# Variants of a minibinder against Cas2

The target is the bacterial CRISPR-associated endoribonuclease Cas2.

Target sequence: MWIVVMFDLPTDTKAARRAYTYFRKKLLQDGFTMMQYSVYIRHCASEENAEVHFGRVERFVPDDGEVRIISITDKQFERMRVYWGKRRKPPEHPPAQLELF

Starting minibinder, 94 residues: GSEASVRAFVAAAREVVANAGDPERRNAAFRRAFRVALRLDNYIQTDDDADEEDFEAGEFLWYMLFRAAEKFLTKEEYERIAPEEFRLDEEAQQ

Predicted complex (target, then binder):
């Protein structure tokens, strides 16, 4: 099964950005990987293993912002539909760099 | 600003692609890209002049770095290259 962590955290102050970076670092240290902006995933071999990681993520959720956590089966993950479309285009974003890989 | 960091990252990322068949050069380029992402990450955390655009640039660099790791590196190569703070905790290795 897969754990999916989705968040919307403030980034408007240095303190907010430090909290954001700390949360991301804790997710990575707990074996999550970035699927897309503000969406992190971890494979768990069992429901019991998933419960351990739910508990860990809960402990390092920041004081501000919103965090949503759900588990899905391997079958549901394999059937995920992925679409390529335009992202929001702020002037300074380098969208061509996404084609490097 | 973040513009120089984006340029440095893109240059290193292009070397990862160009050296896909040469693990030593590919991994050195990946390590350079990682260091650029870390420098920008520190800038957005500490500098009063950093803004939302700089933060979004930082998120872009992290996204591209992790995609490059997934596409070009084994897990073992990533763990050897990644700074200690980006390695799995022992508790996470269940």
């Amino acid at each position: 099964m897969w754990i999916v962590v989705m968040f919307d955290l403030p980034t408007d102050t240095k303190a907010a950005r430090r909290a954001y970076t700390y949360f991301r670092k804790k997710l990575l240290q707990d074996g999550f990987t970035m699927m897309q902006y503000s969406v992190y995933i971890r494979h768990c071999a069992s429901e019991e293993n998933a419960e351990v990681h739910f508990g860990r993520v809960e402990r390092f959720v920041p004081d501000d912002g919103e965090v949503r956590i759900i588990s899905i089966t391997d079958k549901q993950f394999e059937r995920m539909r992925v679409y390529w479309g335009k992202r929001r285009k702020p002037p300074e974003h380098p969208p061509a760099q996404l084609e490097l890989f | 600003g973040s513009e120089a960091s984006v340029r440095a990252f893109v240059a290193a990322a292009r070397e990862v692609v160009a050296n896909a068949g040469d693990p030593e050069r590919r991994n050195a380029a990946f390590r350079r890209a990682f260091r650029v992402a870390l420098r920008l990450d520190n800038y957005i955390q500490t500098d009063d002049d950093a803004d939302e655009e700089d933060f979004e640039a930082g998120e872009f660099l992290w996204y591209m770095l992790f995609r490059a790791a997934e596409k070009f590196l084994t897990k073992e190569e990533y763990e050897r290259i990644a700074p200690e703070e980006f390695r799995l905790d022992e508790e996470a290795q269940q």

All structures and outcomes here are computed predictions, and none has been confirmed by experiment.

## 1. A68L

Ala68, in the binder's third helix, rests against the target's C-terminal Phe101. Should A68L be adopted, the target is predicted to be held more tightly.

Leu68 meets the same ring, and its larger hydrophobic side chain probably covers it better. Elsewhere, binder Glu52 comes into contact with target Thr11 and Asp12, while binder Glu85 loses its salt bridge to target Lys25. A68L is carried forward as the running best.

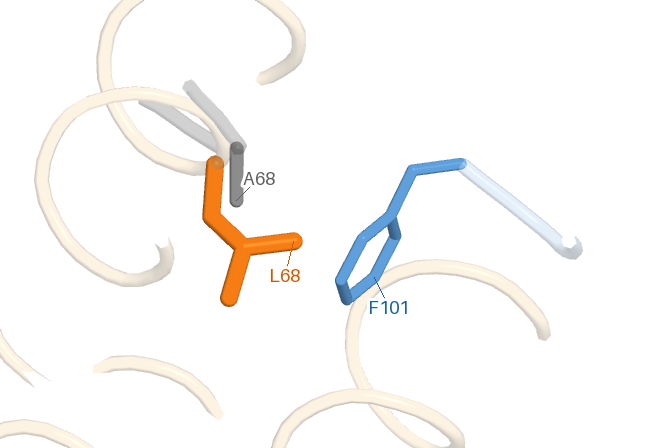
A68L beside target Phe101, with the old side chain in gray, the new one in orange and the target's residues in blue. Throughout, dashed lines are the polar contacts of just the one model drawn; only those that persist from model to model count as bonds in the text.

## 2. W62E

Binder Trp62, in helix 3, lies against target Arg24. The W62E variant's affinity for the target is estimated to be far lower than that of the running best.

The complex cannot be modelled reliably, so the new contacts are unknown. Although glutamate could pair with arginine, this site seems to need the broad aromatic surface of tryptophan.

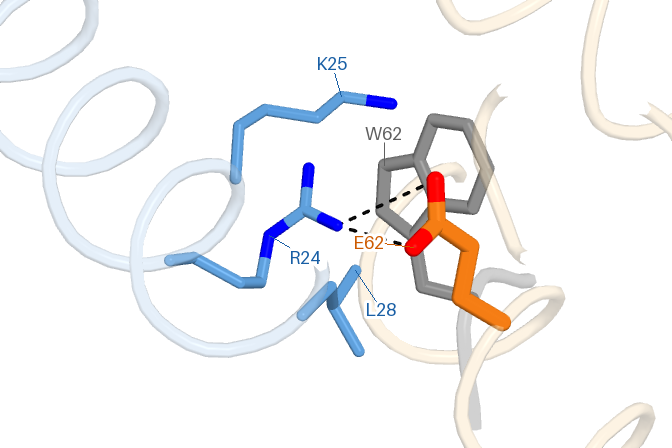
W62E with target Arg24, Lys25 and Leu28.

## 3. V10H

In the running best, Val10 of binder helix 1 makes no consistent contact with the target. If V10H is made, the binder is expected to bind about equally well.

His10 reaches target Pro95, while binder Thr46 loses its backbone hydrogen bond to target Lys14. The two changes may offset each other, or both may matter little. Valine stays.

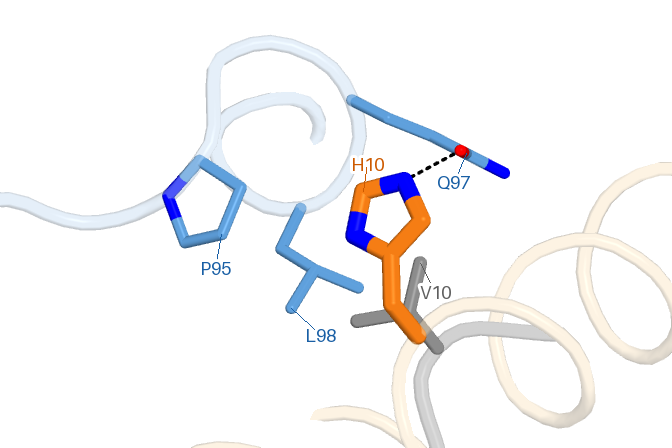
V10H with target Pro95, Gln97 and Leu98.

## 4. A92S

Ala92, in binder helix 4, touches target Asp30 and hydrogen-bonds through its backbone to target Arg42. With A92S engineered in, the binder is predicted to be a looser partner.

Ser92 keeps both contacts. Binder Arg67 gains a hydrogen bond to the backbone of target Met34, and binder Glu52 loses one to that of target Asp12. This exchange does not clearly explain the decline.

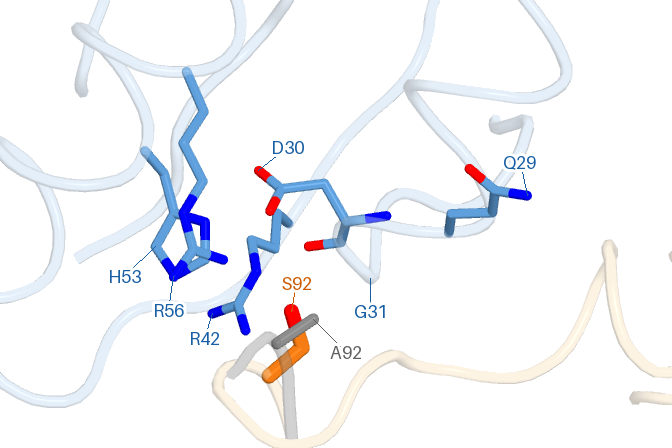
A92S with target residues including Asp30, Arg42 and Arg56.

## 5. R14Y

Binder Arg14 extends from helix 1 to target Leu100. Should R14Y be adopted, the modelled hold on the target weakens.

Tyr14 finds no lasting contact. Arginine's long, flexible chain may reach the leucine in a way that a rigid ring cannot.

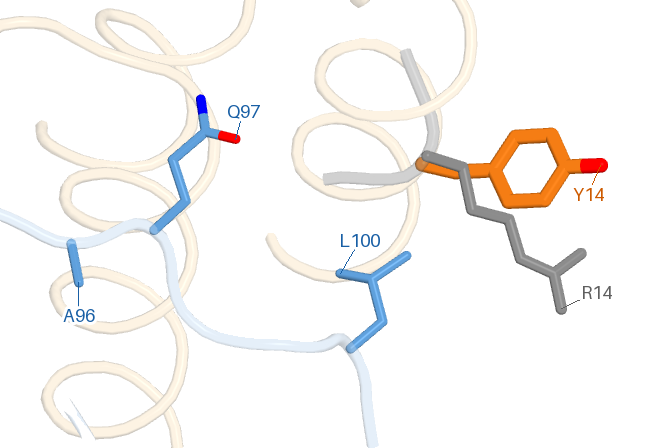
R14Y with target Ala96, Gln97 and Leu100.

## 6. F55A

Phe55, in binder helix 3, nestles among target Thr11, Arg17 and Tyr20. The F55A variant's estimated affinity is far below that of the running best.

Ala55 still touches Thr11 and Arg17 but falls short of Tyr20. Binder Glu59 also loses its salt bridge to target Arg24. Removing the ring probably leaves a gap, which new contacts from neighboring binder residues to target Tyr37 and Ser38 do not make up for.

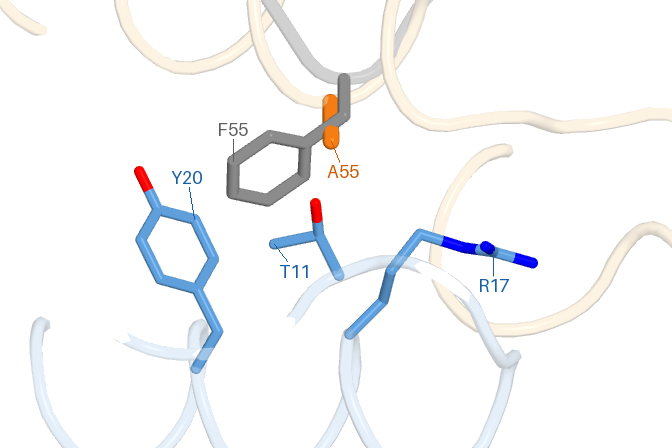
F55A with target Thr11, Arg17 and Tyr20.

## 7. D48E

Asp48, in the loop between binder helices 2 and 3, forms a salt bridge with target Lys14. If D48E is made, the binder is predicted to bind worse.

Glu48 only grazes the lysine. Since the charge is unchanged, the extra methylene group likely puts the carboxylate out of position.

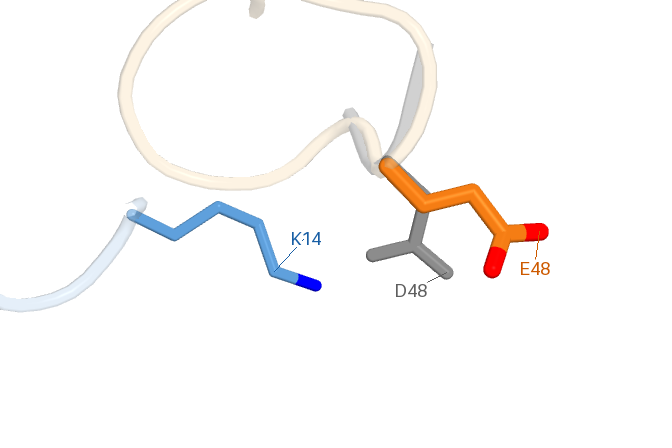
D48E with target Lys14.

## 8. E91R

Glu91, in binder helix 4, makes only marginal contact with target Arg56. With E91R built in, the binder is expected to be an essentially unchanged partner.

Arg91 hydrogen-bonds to Arg56 through its own backbone, which requires no particular side chain. Tolerance of a charge reversal suggests that this side chain contributes little. Glutamate stays.

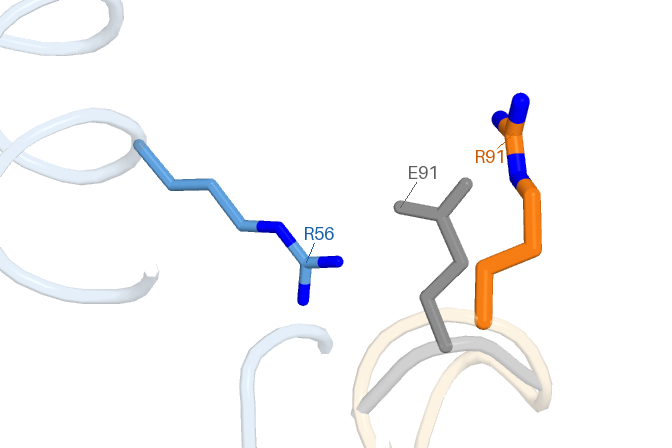
E91R with target Arg56.

## 9. Y63G

Binder Tyr63, in helix 3, sits against target Met34 and Tyr37. Should Y63G be adopted, the target is predicted to be held far more weakly.

Gly63 scarcely reaches Met34 and loses Tyr37 altogether. Lost hydrophobic packing is the likely cause, and glycine's flexibility may also destabilize the helix.

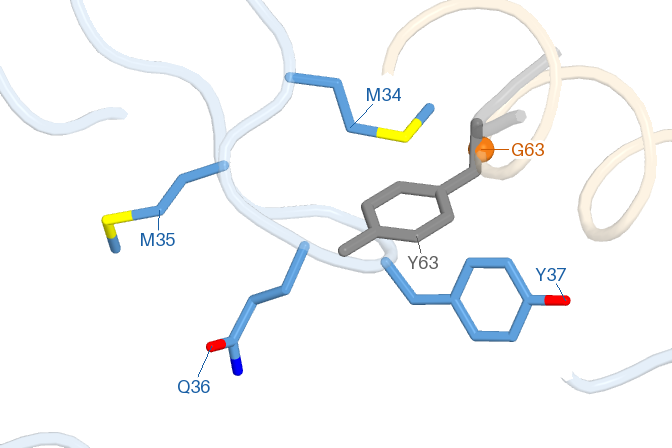
Y63G with target Met34, Met35, Gln36 and Tyr37.

## 10. L68Y

Binder Leu68, carried over from variant 1, contacts target Phe101. The L68Y variant's affinity is computed to be lower than that of the running best.

Tyr68 has no stable contact with the target, although binder Phe60 picks up target Pro90. Taken with the alanine result, this suggests that a medium-sized aliphatic group fits here better than a methyl group or a bulky, more polar ring.

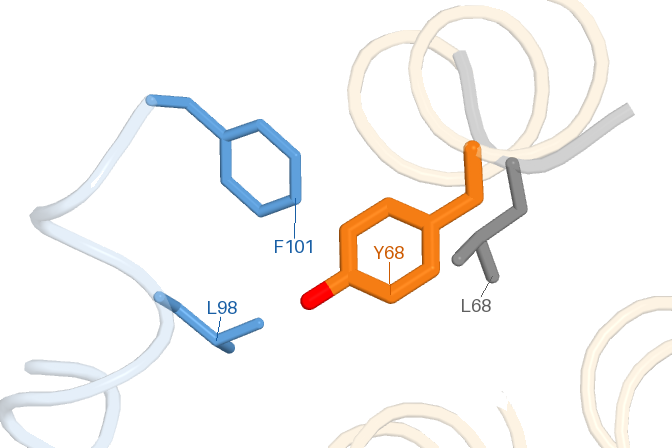
L68Y with target Leu98 and Phe101.

## 11. E52Y

Glu52, in binder helix 3, lies against target Thr11 and Asp12, and hydrogen-bonds to the Asp12 backbone despite their like charges. If E52Y is made, binding is expected to worsen.

Tyr52 merely brushes Thr11. The lost hydrogen bond and packing apparently outweigh both the relief from repulsion and a restored salt bridge between binder Glu85 and target Lys25.

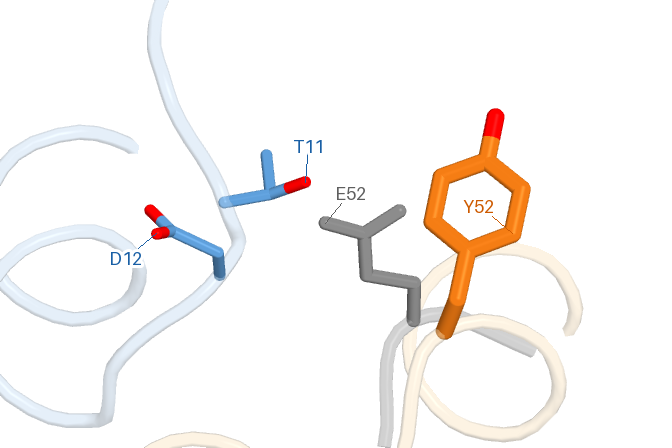
E52Y with target Thr11 and Asp12.

## 12. D41G

Asp41, in binder helix 2, hydrogen-bonds to target Thr21 and forms a salt bridge with target Arg24. If D41G is engineered in, the binder is predicted to be a far looser partner.

No dependable binding arrangement emerges. Glycine can supply neither side-chain interaction and may also loosen the helix, and this variant cannot separate those effects.

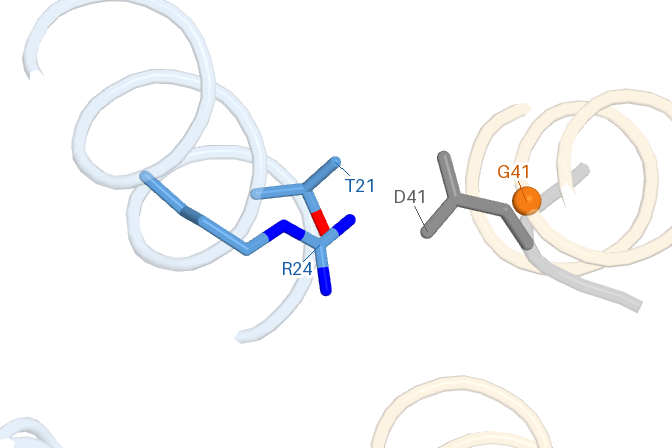
D41G with target Thr21 and Arg24.

## 13. D41S

Serine now replaces binder Asp41, the partner of target Thr21 and Arg24. Should D41S be adopted, the computed grip on the target becomes much weaker.

Ser41 hardly engages either residue. A short, neutral hydroxyl side chain seems unable to stand in for the carboxylate.

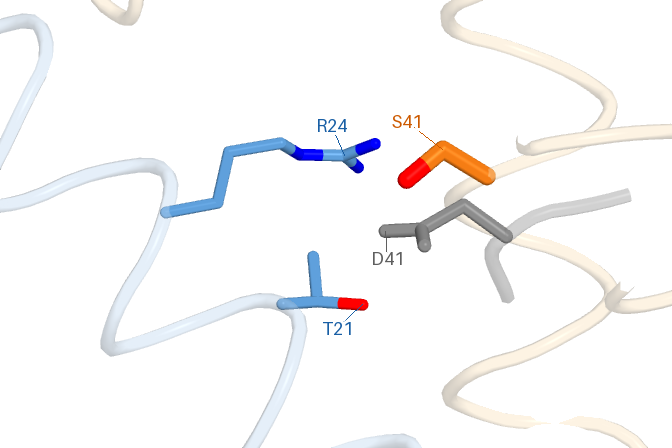
D41S with target Thr21 and Arg24.

## 14. K71L

Lys71, in binder helix 3, donates a hydrogen bond to the backbone of target Phe101. The K71L variant's affinity is estimated to be far lower than that of the running best.

Leu71 makes no persistent contact, the binder shifts on the target, and binder Glu52 loses target Thr11 and Asp12. The lysine's amino group may tether the end of the target chain, which a hydrocarbon side chain cannot do by hydrogen bonding.

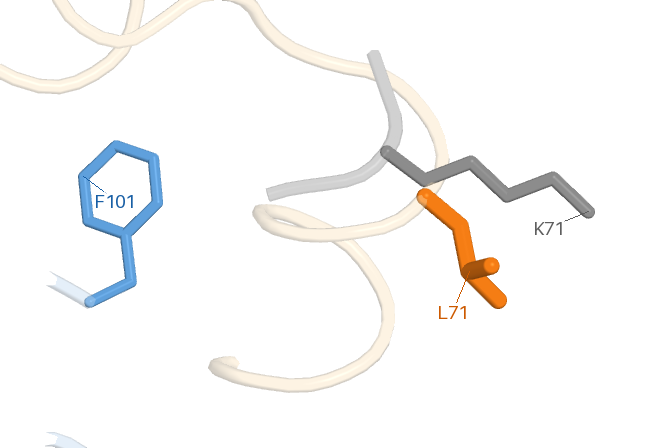
K71L with target Phe101.

## 15. D41L

This mutation puts leucine where binder Asp41 bonds to target Thr21 and Arg24. If D41L is made, the binder is predicted to bind far worse.

Its placement on the target becomes uncertain. Leucine favors helices, so helix destabilization alone is unlikely to explain the results here. Glycine, serine and leucine all lack the negative charge, which points to the Arg24 salt bridge.

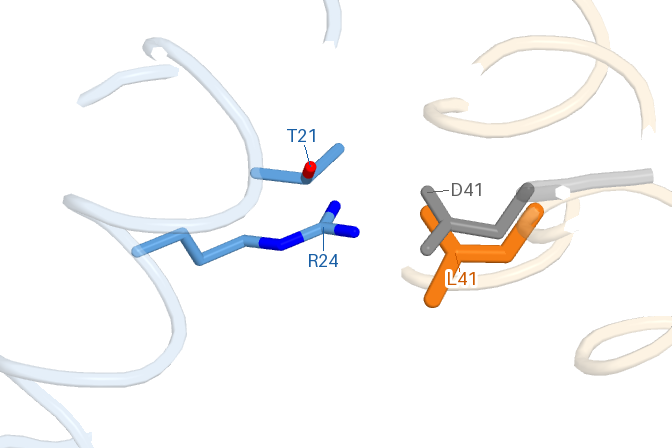
D41L with target Thr21 and Arg24.

## 16. Q45L

Gln45, in binder helix 2, lies against target Arg18 and Thr21, and its backbone hydrogen-bonds to Arg18. With Q45L engineered in, the binder is predicted to be a far tighter partner.

Leu45 keeps those contacts and adds target Tyr22, plausibly because a nonpolar side chain suits that aromatic surface. The binder also repositions. Its Asn42 gains a hydrogen bond to target Lys25, and its Asp41 trades the hydrogen bond to target Thr21 for packing. The backbone bond of binder Ile44 moves from target Arg17 to Arg18, and that of binder Thr46 to target Lys14 disappears. This rearrangement may contribute to the gain. Q45L joins A68L in the running best.

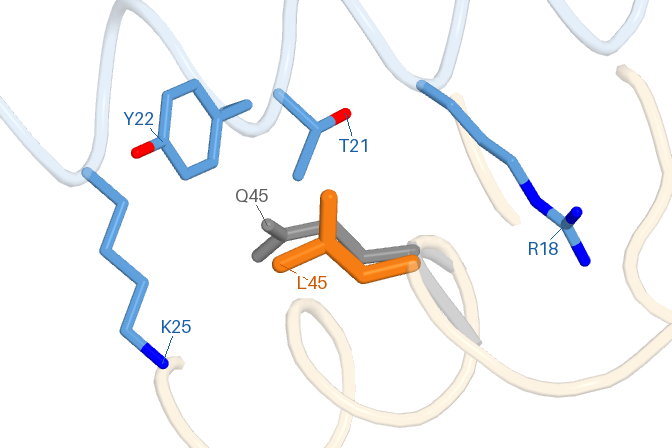
Q45L with target Arg18, Thr21, Tyr22 and Lys25, the old binder superimposed on the new pose.

## 17. F9I

Phe9, in binder helix 1, has no regular contact with the target. Should F9I be adopted, the target is expected to be held far more weakly.

Ile9 has no regular contact either, yet the binder moves. Its Asp41, Asn42 and Ile44 lose the contacts gained with Q45L, while its Thr46 and Asp48 bond to target Lys14 and its Glu52 to target Thr11. Direct contacts at position 9 cannot explain this, but the phenylalanine may support the binder's own fold.

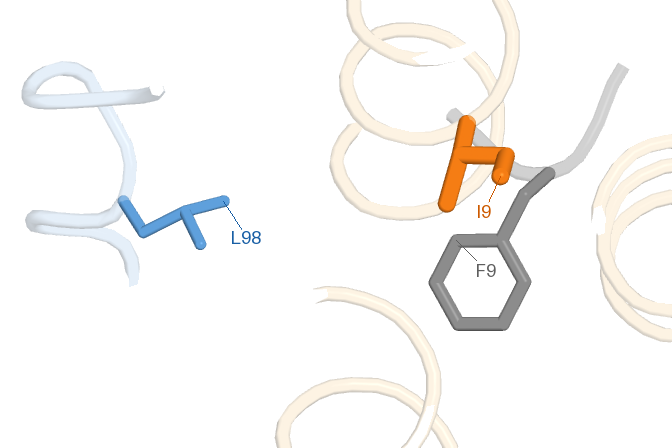
F9I with target Leu98.

## The best design and what the predictions favor

The best design overall carries A68L and Q45L and is predicted to bind far better than the starting one.

Final sequence: GSEASVRAFVAAAREVVANAGDPERRNAAFRRAFRVALRLDNYILTDDDADEEDFEAGEFLWYMLFRLAEKFLTKEEYERIAPEEFRLDEEAQQ

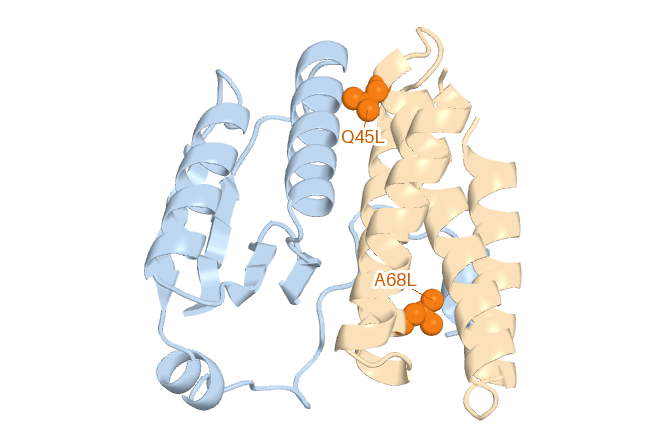
The whole final complex, with the target in pale blue, the binder in pale orange and the side chains of Leu45 and Leu68 as orange spheres.

The predictions favor an interface carried by binder helices 2 and 3. On helix 3, they favor large aromatic side chains: Phe55 against target Tyr20, Trp62 against target Arg24 and Leu28, and Tyr63 against target Met34 and Tyr37. On helix 2, they favor leucine at 45, reaching target Tyr22, and aspartate at 41, pairing with target Arg24.

Among the residues tried, the binder also does best with Phe9, Arg14, Asp48, Glu52, Leu68, Lys71 and Ala92. All but Phe9 were compared before Q45L repositioned the binder, and Leu68 and Lys71 show no consistent target contact in the final model, so their roles there are less certain. Binder positions 10 and 91 each tolerate the one substitution tried.

The predictions argue against stripping away the aromatic rings, neutralizing binder Asp41, lengthening binder Asp48, or assuming that a residue without target contacts is free to change.